Editing a nanobody against a Streptomyces HTH protein

The target is an HTH cro/C1-type domain-containing protein from Streptomyces.

Target sequence: MHEDWGLLATEIKSARKARSMTQKELAAAADIGFSTLQRLEAGAPFTTWPPSLDRVARVFGWTPESPRLILAGGKPVFADVRSGEPVGRSRDLPARVEQALAEGDLVDTEVLELPGGLNVVVVGRAVGPRSAEERAELADALQEWARAQRKLKGLADEA

Starting nanobody, numbered sequentially along the chain: QVQLVESGGGLVQAGGSLRLSCAASGRILSLLNMAWFRQAPGKEREFVAAVYRNGGTFYADSVKGRFTISRDNAKNTVFLQMNSLKPEDTAVYYCAATGLFFSIRRPEYYPYWGQGTQVTVSS

Folding the sequences together gives this model.
Amino acid sequence: MHEDWGLLATEIKSARKARSMTQKELAAAADIGFSTLQRLEAGAPFTTWPPSLDRVARVFGWTPESPRLILAGGKPVFADVRSGEPVGRSRDLPARVEQALAEGDLVDTEVLELPGGLNVVVVGRAVGPRSAEERAELADALQEWARAQRKLKGLADEA
Amino acid sequence: QVQLVESGGGLVQAGGSLRLSCAASGRILSLLNMAWFRQAPGKEREFVAAVYRNGGTFYADSVKGRFTISRDNAKNTVFLQMNSLKPEDTAVYYCAATGLFFSIRRPEYYPYWGQGTQVTVSS
Repeated sequence: MHEDWGLLATEIKSARKARSMTQKELAAAADIGFSTLQRLEAGAPFTTWPPSLDRVARVFGWTPESPRLILAGGKPVFADVRSGEPVGRSRDLPARVEQALAEGDLVDTEVLELPGGLNVVVVGRAVGPRSAEERAELADALQEWARAQRKLKGLADEA
Repeated sequence: QVQLVESGGGLVQAGGSLRLSCAASGRILSLLNMAWFRQAPGKEREFVAAVYRNGGTFYADSVKGRFTISRDNAKNTVFLQMNSLKPEDTAVYYCAATGLFFSIRRPEYYPYWGQGTQVTVSS
């Protein structure tokens, strides 16, 4: 049995770069030591499971099992924000919405409270892109999204 | 629908201390990453410090060791303790908030901003 710490390092680095984060920023976001993150991204093996991996996974919206799956040669599995127990009841959301909630790196979570008691829940997930060009496009899109949120805040204040 | 109001600015001599506060309303602070930015006359707005919703902190190199950011979720307030102040710290200080999990240092990723509070450090 072989643990691929190099693959885990690659997946962590790729997810971090997709968010335009430095290593110091990711360590702060995950509330872990900078040297621990450097070791993770260098592919250093750990003899005991580091709790910091669970915290890093949470920043990316991965399941807690994802780091172990990657060590075994697999891909990260994304945490379903609506993950519930399988029950005999049908789901209330269209399939496209359920897929968008379950796939990709978590990049935004918001609740926008609008007039009239309307709450808008925002879950932003970044699917797919790993190239530098694709990361730049995502960064631009999120800047536009932040501007749109400021406009939404202005509309709520007018009510 | 986040409203941010800064307070605690003022005039202080070099070497002195100030504590800025940012009161948040309309949304639970524990759901947001919070940051302080500052802007001196004639300069671009620059990052000072951030506290993530899980409690992790991040500082600009120019303030590391002198400034401390903290949050009090019960009071829905974020603080910036500024010690060993220098004339170079003179600026309008802005509180900002975002739900985005992206580069914390870039003001472009913050949808919510306060009005700012003036800090002046005399030599």

All structures and effects on binding described here are computed, and none has been checked by experiment.

The first design makes the edits L100F and Y112R in CDR3, and predicted affinity stays about level. Binder Leu100 rests against target Asp108, and binder Tyr112 against target Lys153. Neither replacement keeps a steady contact, which suggests that these interactions contribute little. The starting nanobody remains the parent sequence, the one on which the next design is built.

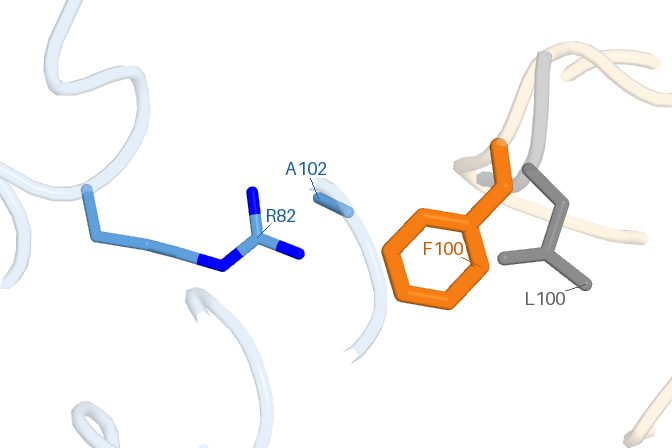
L100F near target Arg82 and Ala102, with the old binder overlaid on the new pose; close-ups show old side chains in gray, new ones in orange and target residues in blue. The close-ups each come from a single predicted structure, whose polar contacts are dashed; the text counts only contacts that most of the models share.

With Y109F and Y110L, also in CDR3, predicted affinity rises sharply. Binder Tyr109 lies against target Leu142 and Gln143, whereas Phe109 meets Ser20, Gln143 and Ala146. Removing the hydroxyl may let the ring settle beside the nonpolar alanine. Binder Tyr110 only grazes target Arg150, but the backbones of Leu110 and Pro107 now hydrogen-bond to it. The loop appears better seated, though neither edit can be credited alone. Both enter the parent sequence.

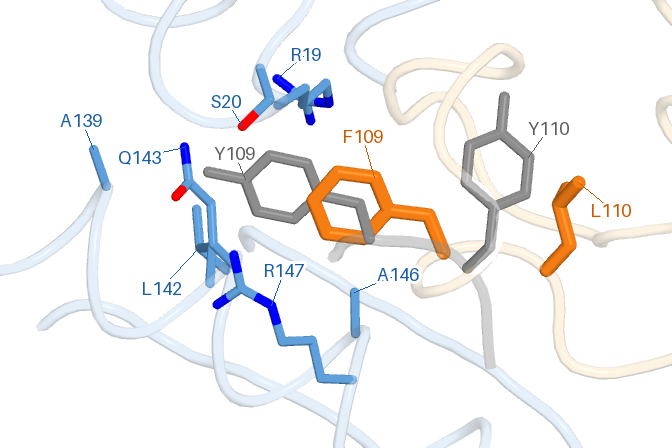
Y109F and Y110L among target Arg19, Ser20, Leu142, Gln143 and Ala146.

P107A and L110N are expected to hurt binding. Both CDR3 positions lose their backbone hydrogen bonds to target Arg150, and binder Ile104 loses its bond to target Glu25. Side chains can influence such bonds by shaping the loop, so giving up a rigid proline or a hydrophobic leucine may loosen it. The edits are dropped.

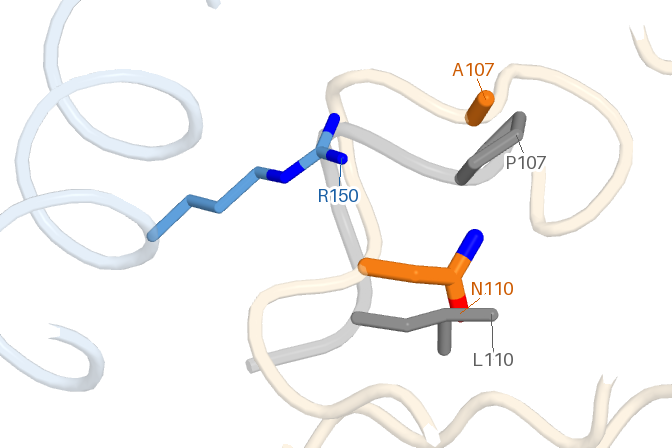
P107A and L110N beside target Arg150.

Pairing R27Y in CDR1 with F102T in CDR3 is predicted to weaken binding greatly, and no reliable complex emerges. In the parent sequence, binder Arg27 forms a salt bridge with target Glu110, while binder Phe102 lies against target Arg19, Leu142 and Ala146. Tyrosine lacks the charge and threonine the broad nonpolar face; either loss could be responsible. Neither edit is kept.

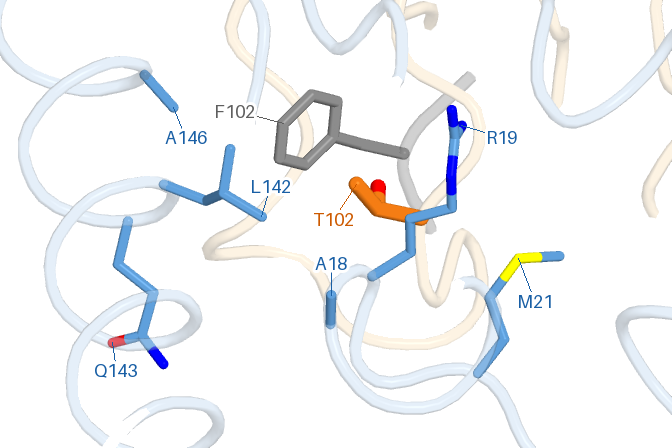
F102T near target Arg19, Leu142 and Ala146.

T57M in CDR2 and F101Q in CDR3 leave predicted affinity essentially unchanged. Binder residue 57 only brushes target Ala28 in either form. Binder Gln101 retains the backbone hydrogen bond to target Arg19 and the contact with Val59, giving up the one with Ala29. An aromatic ring thus seems dispensable here. The parent sequence stands.

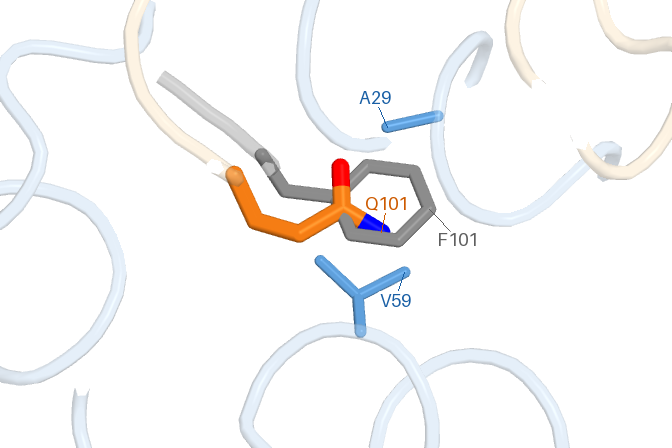
F101Q beside target Ala29 and Val59.

Predicted affinity falls steeply with F58S in CDR2 and S103L in CDR3, and the binder can no longer be placed with confidence. Binder Phe58 normally covers target Lys24, Glu25 and Ala28. Binder Ser103 bonds backbone to backbone with target Arg19, touches Ser20 and hydrogen-bonds to Glu25. Serine at 58 offers little packing surface, while leucine at 103 lacks a hydroxyl and may crowd the site. Both are discarded.

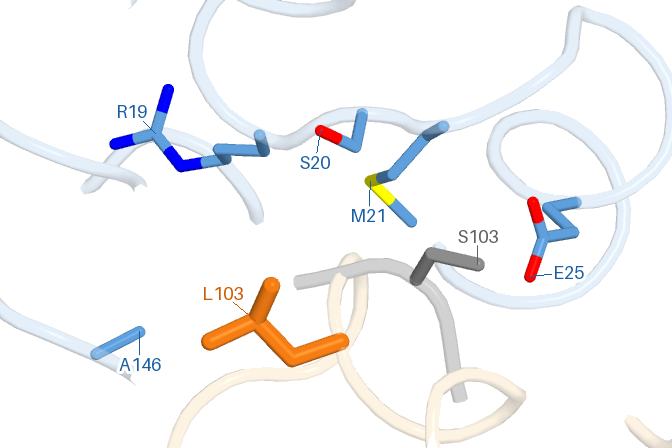
S103L overlaid on the earlier pose, near target Arg19, Ser20 and Glu25.

The CDR3 edits F102W and Y112R are expected to hurt considerably. Binder Trp102 still touches target Arg19 but exchanges Leu142 and Ala146 for Leu138. Binder residue 112 trades packing against target Lys153 for a salt bridge with Glu110, and binder Pro107 loses its bond to target Arg150. Since Y112R was tolerated earlier, the bulky tryptophan is the likelier cause, perhaps by displacing the loop. The pair is set aside.

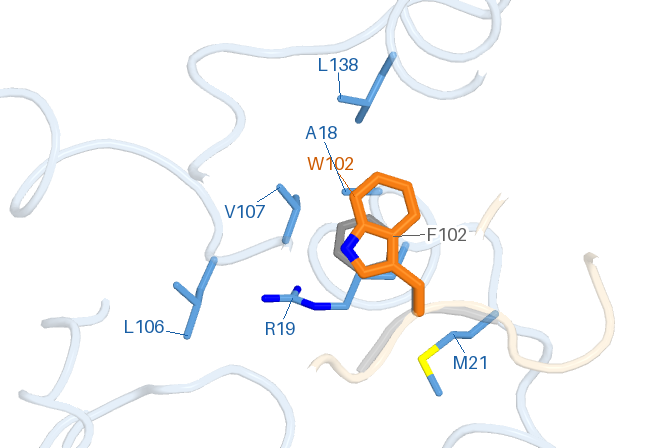
F102W near target Arg19 and Leu138, with the old binder overlaid on the new pose.

G56N in CDR2 together with F101Y in CDR3 is predicted to strengthen binding. Binder Gly56 hardly reaches the target, whereas Asn56 nestles against target Ala28 and hydrogen-bonds to its backbone and to Asp31. Binder Asn54 gains a bond to the Ala28 backbone too. Binder Tyr101 preserves phenylalanine's contacts with target Arg19, Ala29 and Val59. An amide well suited to this polar helix end is the plausible explanation, although G56N is not tested alone. This design becomes the parent sequence.

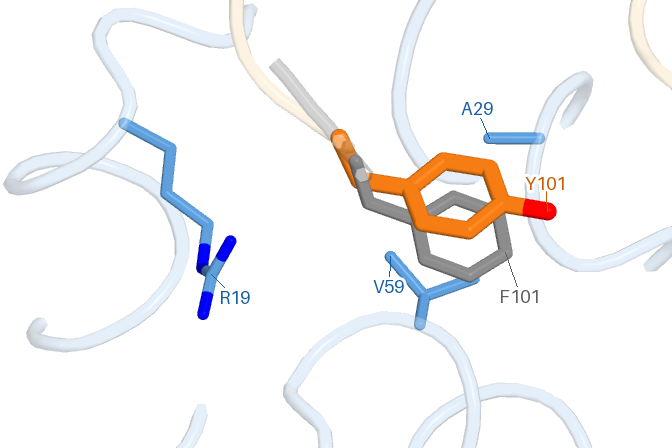
F101Y beside target Arg19, Ala29 and Val59.

F58I and L110Y make little difference to predicted affinity. The pose shifts, and binder residue 58 moves from target Lys24 and Glu25 to Ala28. Binder residue 110 now has no lasting contact as either leucine or tyrosine. Binder Tyr52 gains a hydrogen bond to the backbone of target Glu25, while the backbones of Ile104 and Arg105 lose theirs to that residue, so the changes may offset one another. Neither edit is retained.

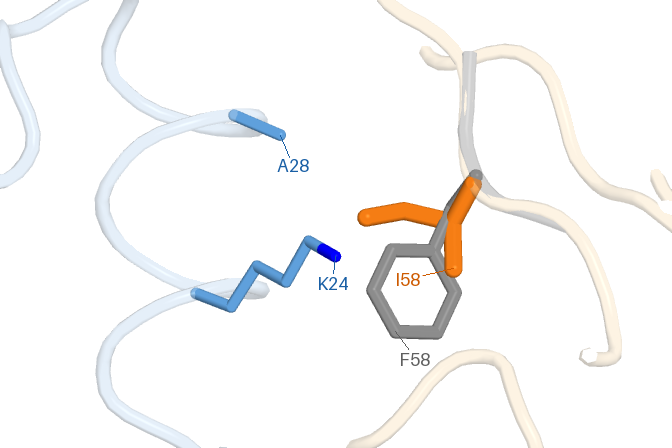
F58I near target Lys24 and Ala28, with the old binder overlaid on the new pose.

Binding is predicted to weaken markedly with R105I and F109H in CDR3. Binder Ile105 keeps the packing and backbone bond to target Glu25 but cannot reproduce arginine's salt bridge. The more polar His109 only skims target Arg19, Ser20 and Gln143, where phenylalanine packed against Ser20, Gln143 and Ala146. The pose moves, and binder Tyr101 loses its bond to Arg19. Either edit could account for the decline, and both are dropped.

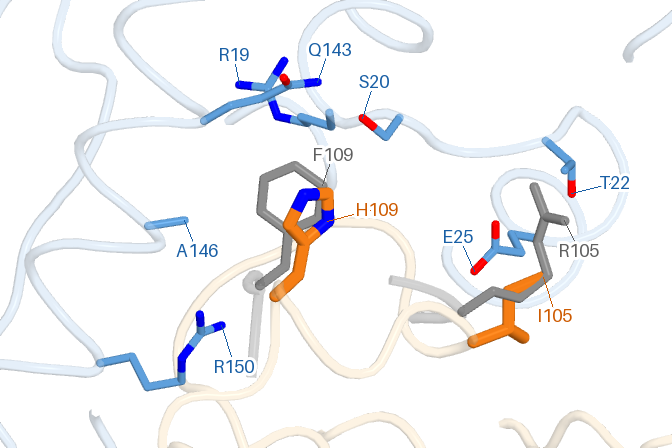
F109H and R105I near target Ser20, Glu25, Gln143 and Ala146.

R27T and F58Y lower predicted affinity. Binder residue 27 has no stable contact before or after, and binder Tyr58 rests on target Lys24 and Glu25 just as phenylalanine does. The contacts do not explain the loss, and the parent sequence is kept.

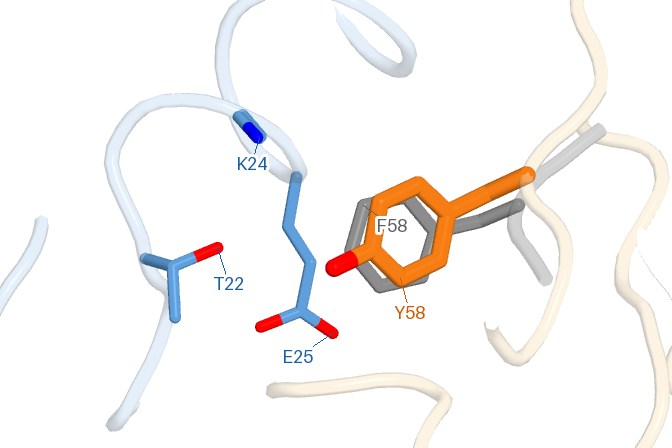
F58Y beside target Thr22, Lys24 and Glu25.

Combining R105L with Y112E is expected to hurt badly, leaving no dependable binding arrangement. Leucine removes the binder's salt bridge to target Glu25, and glutamate replaces the ring that leaned on target Lys153. Both make CDR3 more negative, which may sit poorly with the target's acidic residues. Neither is carried forward.

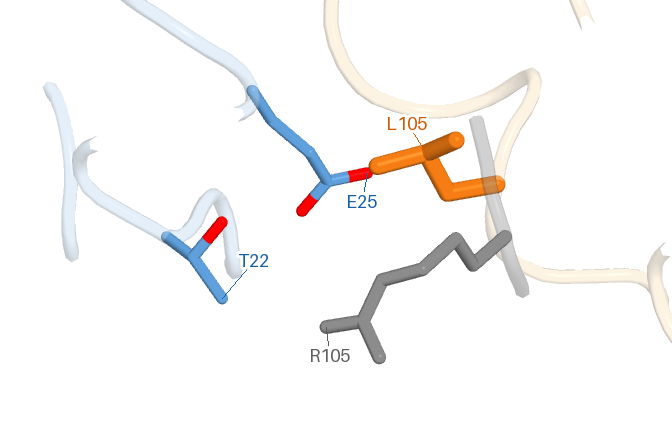
R105L overlaid on the earlier pose, beside target Thr22 and Glu25.

With I104V and R105Y, predicted affinity again drops far, and the model cannot settle on a complex. In the parent sequence, both binder residues hydrogen-bond to target Glu25 through their backbones. Valine trims one side chain and tyrosine puts a neutral ring in place of the other's charge, possibly disturbing the loop's hold on the glutamate. The edits are discarded.

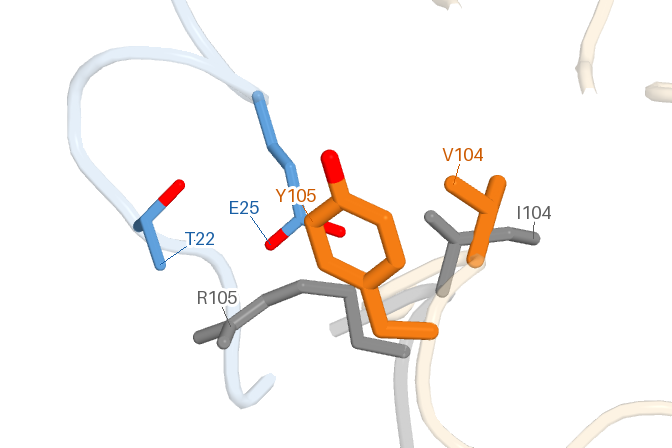
R105Y and I104V near target Thr22 and Glu25.

F58N and I104V are predicted to weaken binding severely, with the docking left uncertain. Asparagine, like serine earlier, puts a small polar group where binder Phe58 covers target Lys24 and Glu25. Yet I104V, beside the same glutamate, also featured in the preceding decline, so the cause remains ambiguous. The parent sequence is unchanged.

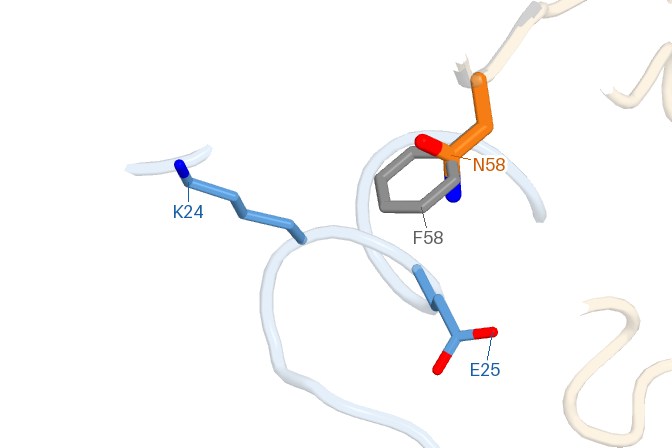
F58N overlaid on the earlier pose, beside target Lys24 and Glu25.

Together, F58I and Y112R are expected to help. The pose shifts, with binder Ile58 resting on target Glu25 but no longer on Lys24. Binder Arg112 gives up tyrosine's contact with target Lys153 and finds no steady partner. The contacts offer no clear reason for the gain, and neither edit accompanied an improvement in its earlier pairings, so context appears to matter. Both join the parent sequence.

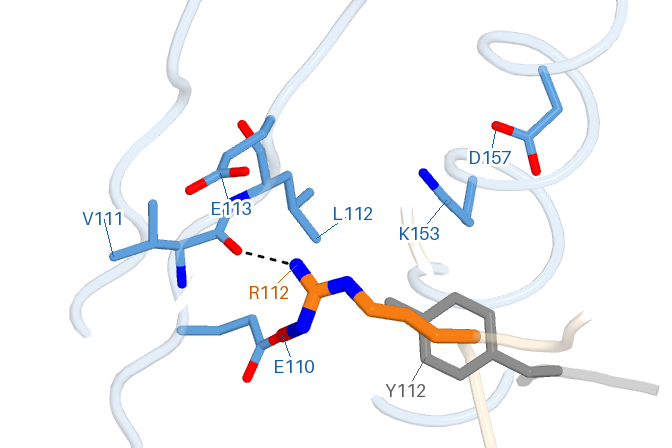
Y112R near target Glu110, Glu113, Lys153 and Asp157.

R105Y with E108Q brings a large fall in predicted affinity and no trustworthy pose. Binder Glu108 has no persistent contact, while binder Arg105 lies against target Glu25 and bonds to it through its backbone. Although this parent sequence shows no salt bridge there, arginine's charge or flexible reach may still matter. The edits are not kept.

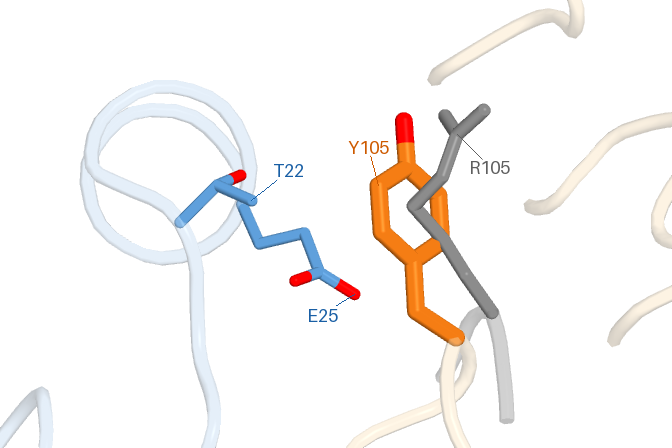
R105Y overlaid on the earlier pose, near target Thr22 and Glu25.

The best design overall carries G56N, F58I, F101Y, Y109F, Y110L and Y112R. Its modeled interface is confident, and its predicted affinity is far above that of the starting nanobody.

Final sequence: QVQLVESGGGLVQAGGSLRLSCAASGRILSLLNMAWFRQAPGKEREFVAAVYRNGNTIYADSVKGRFTISRDNAKNTVFLQMNSLKPEDTAVYYCAATGLYFSIRRPEFLPRWGQGTQVTVSS

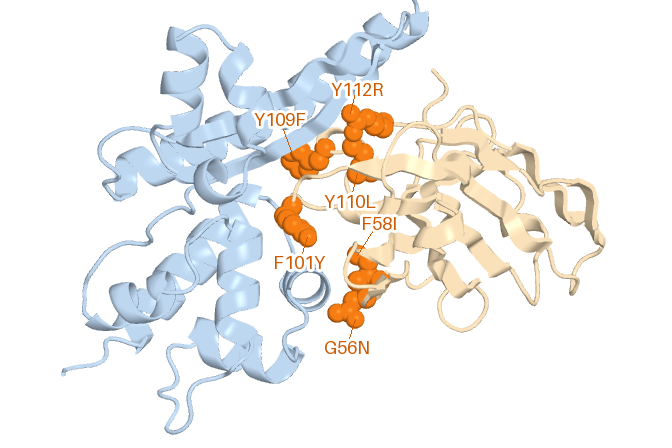
The final complex, with the target in pale blue, the binder in pale orange and side chains that differ from the start as orange spheres.

The predictions favor a binder centered on target Arg19, Ser20, Glu25, Ala28, Ala29 and Asp31. In CDR3, binder residues 101 and 103 bond to Arg19 through their backbones, while Ser103, Ile104 and Arg105 hold Glu25. The preferred side chains are a small hydroxyl at 103, isoleucine at 104, arginine at 105 and phenylalanine at 102 and 109, with Pro107 and Leu110 perhaps shaping the loop. Position 101 is more tolerant. In CDR2, the models favor Tyr52 against Ala28 and Ala29, asparagines at 54 and 56 to bond with the target's backbone and Asp31, and a hydrophobic side chain at 58 against Glu25.

The predictions argue against replacing Arg105, putting small polar residues at 58, adding bulk at 103, or making residue 102 much smaller or larger. Because every edit came with a partner, each of these preferences remains an inference.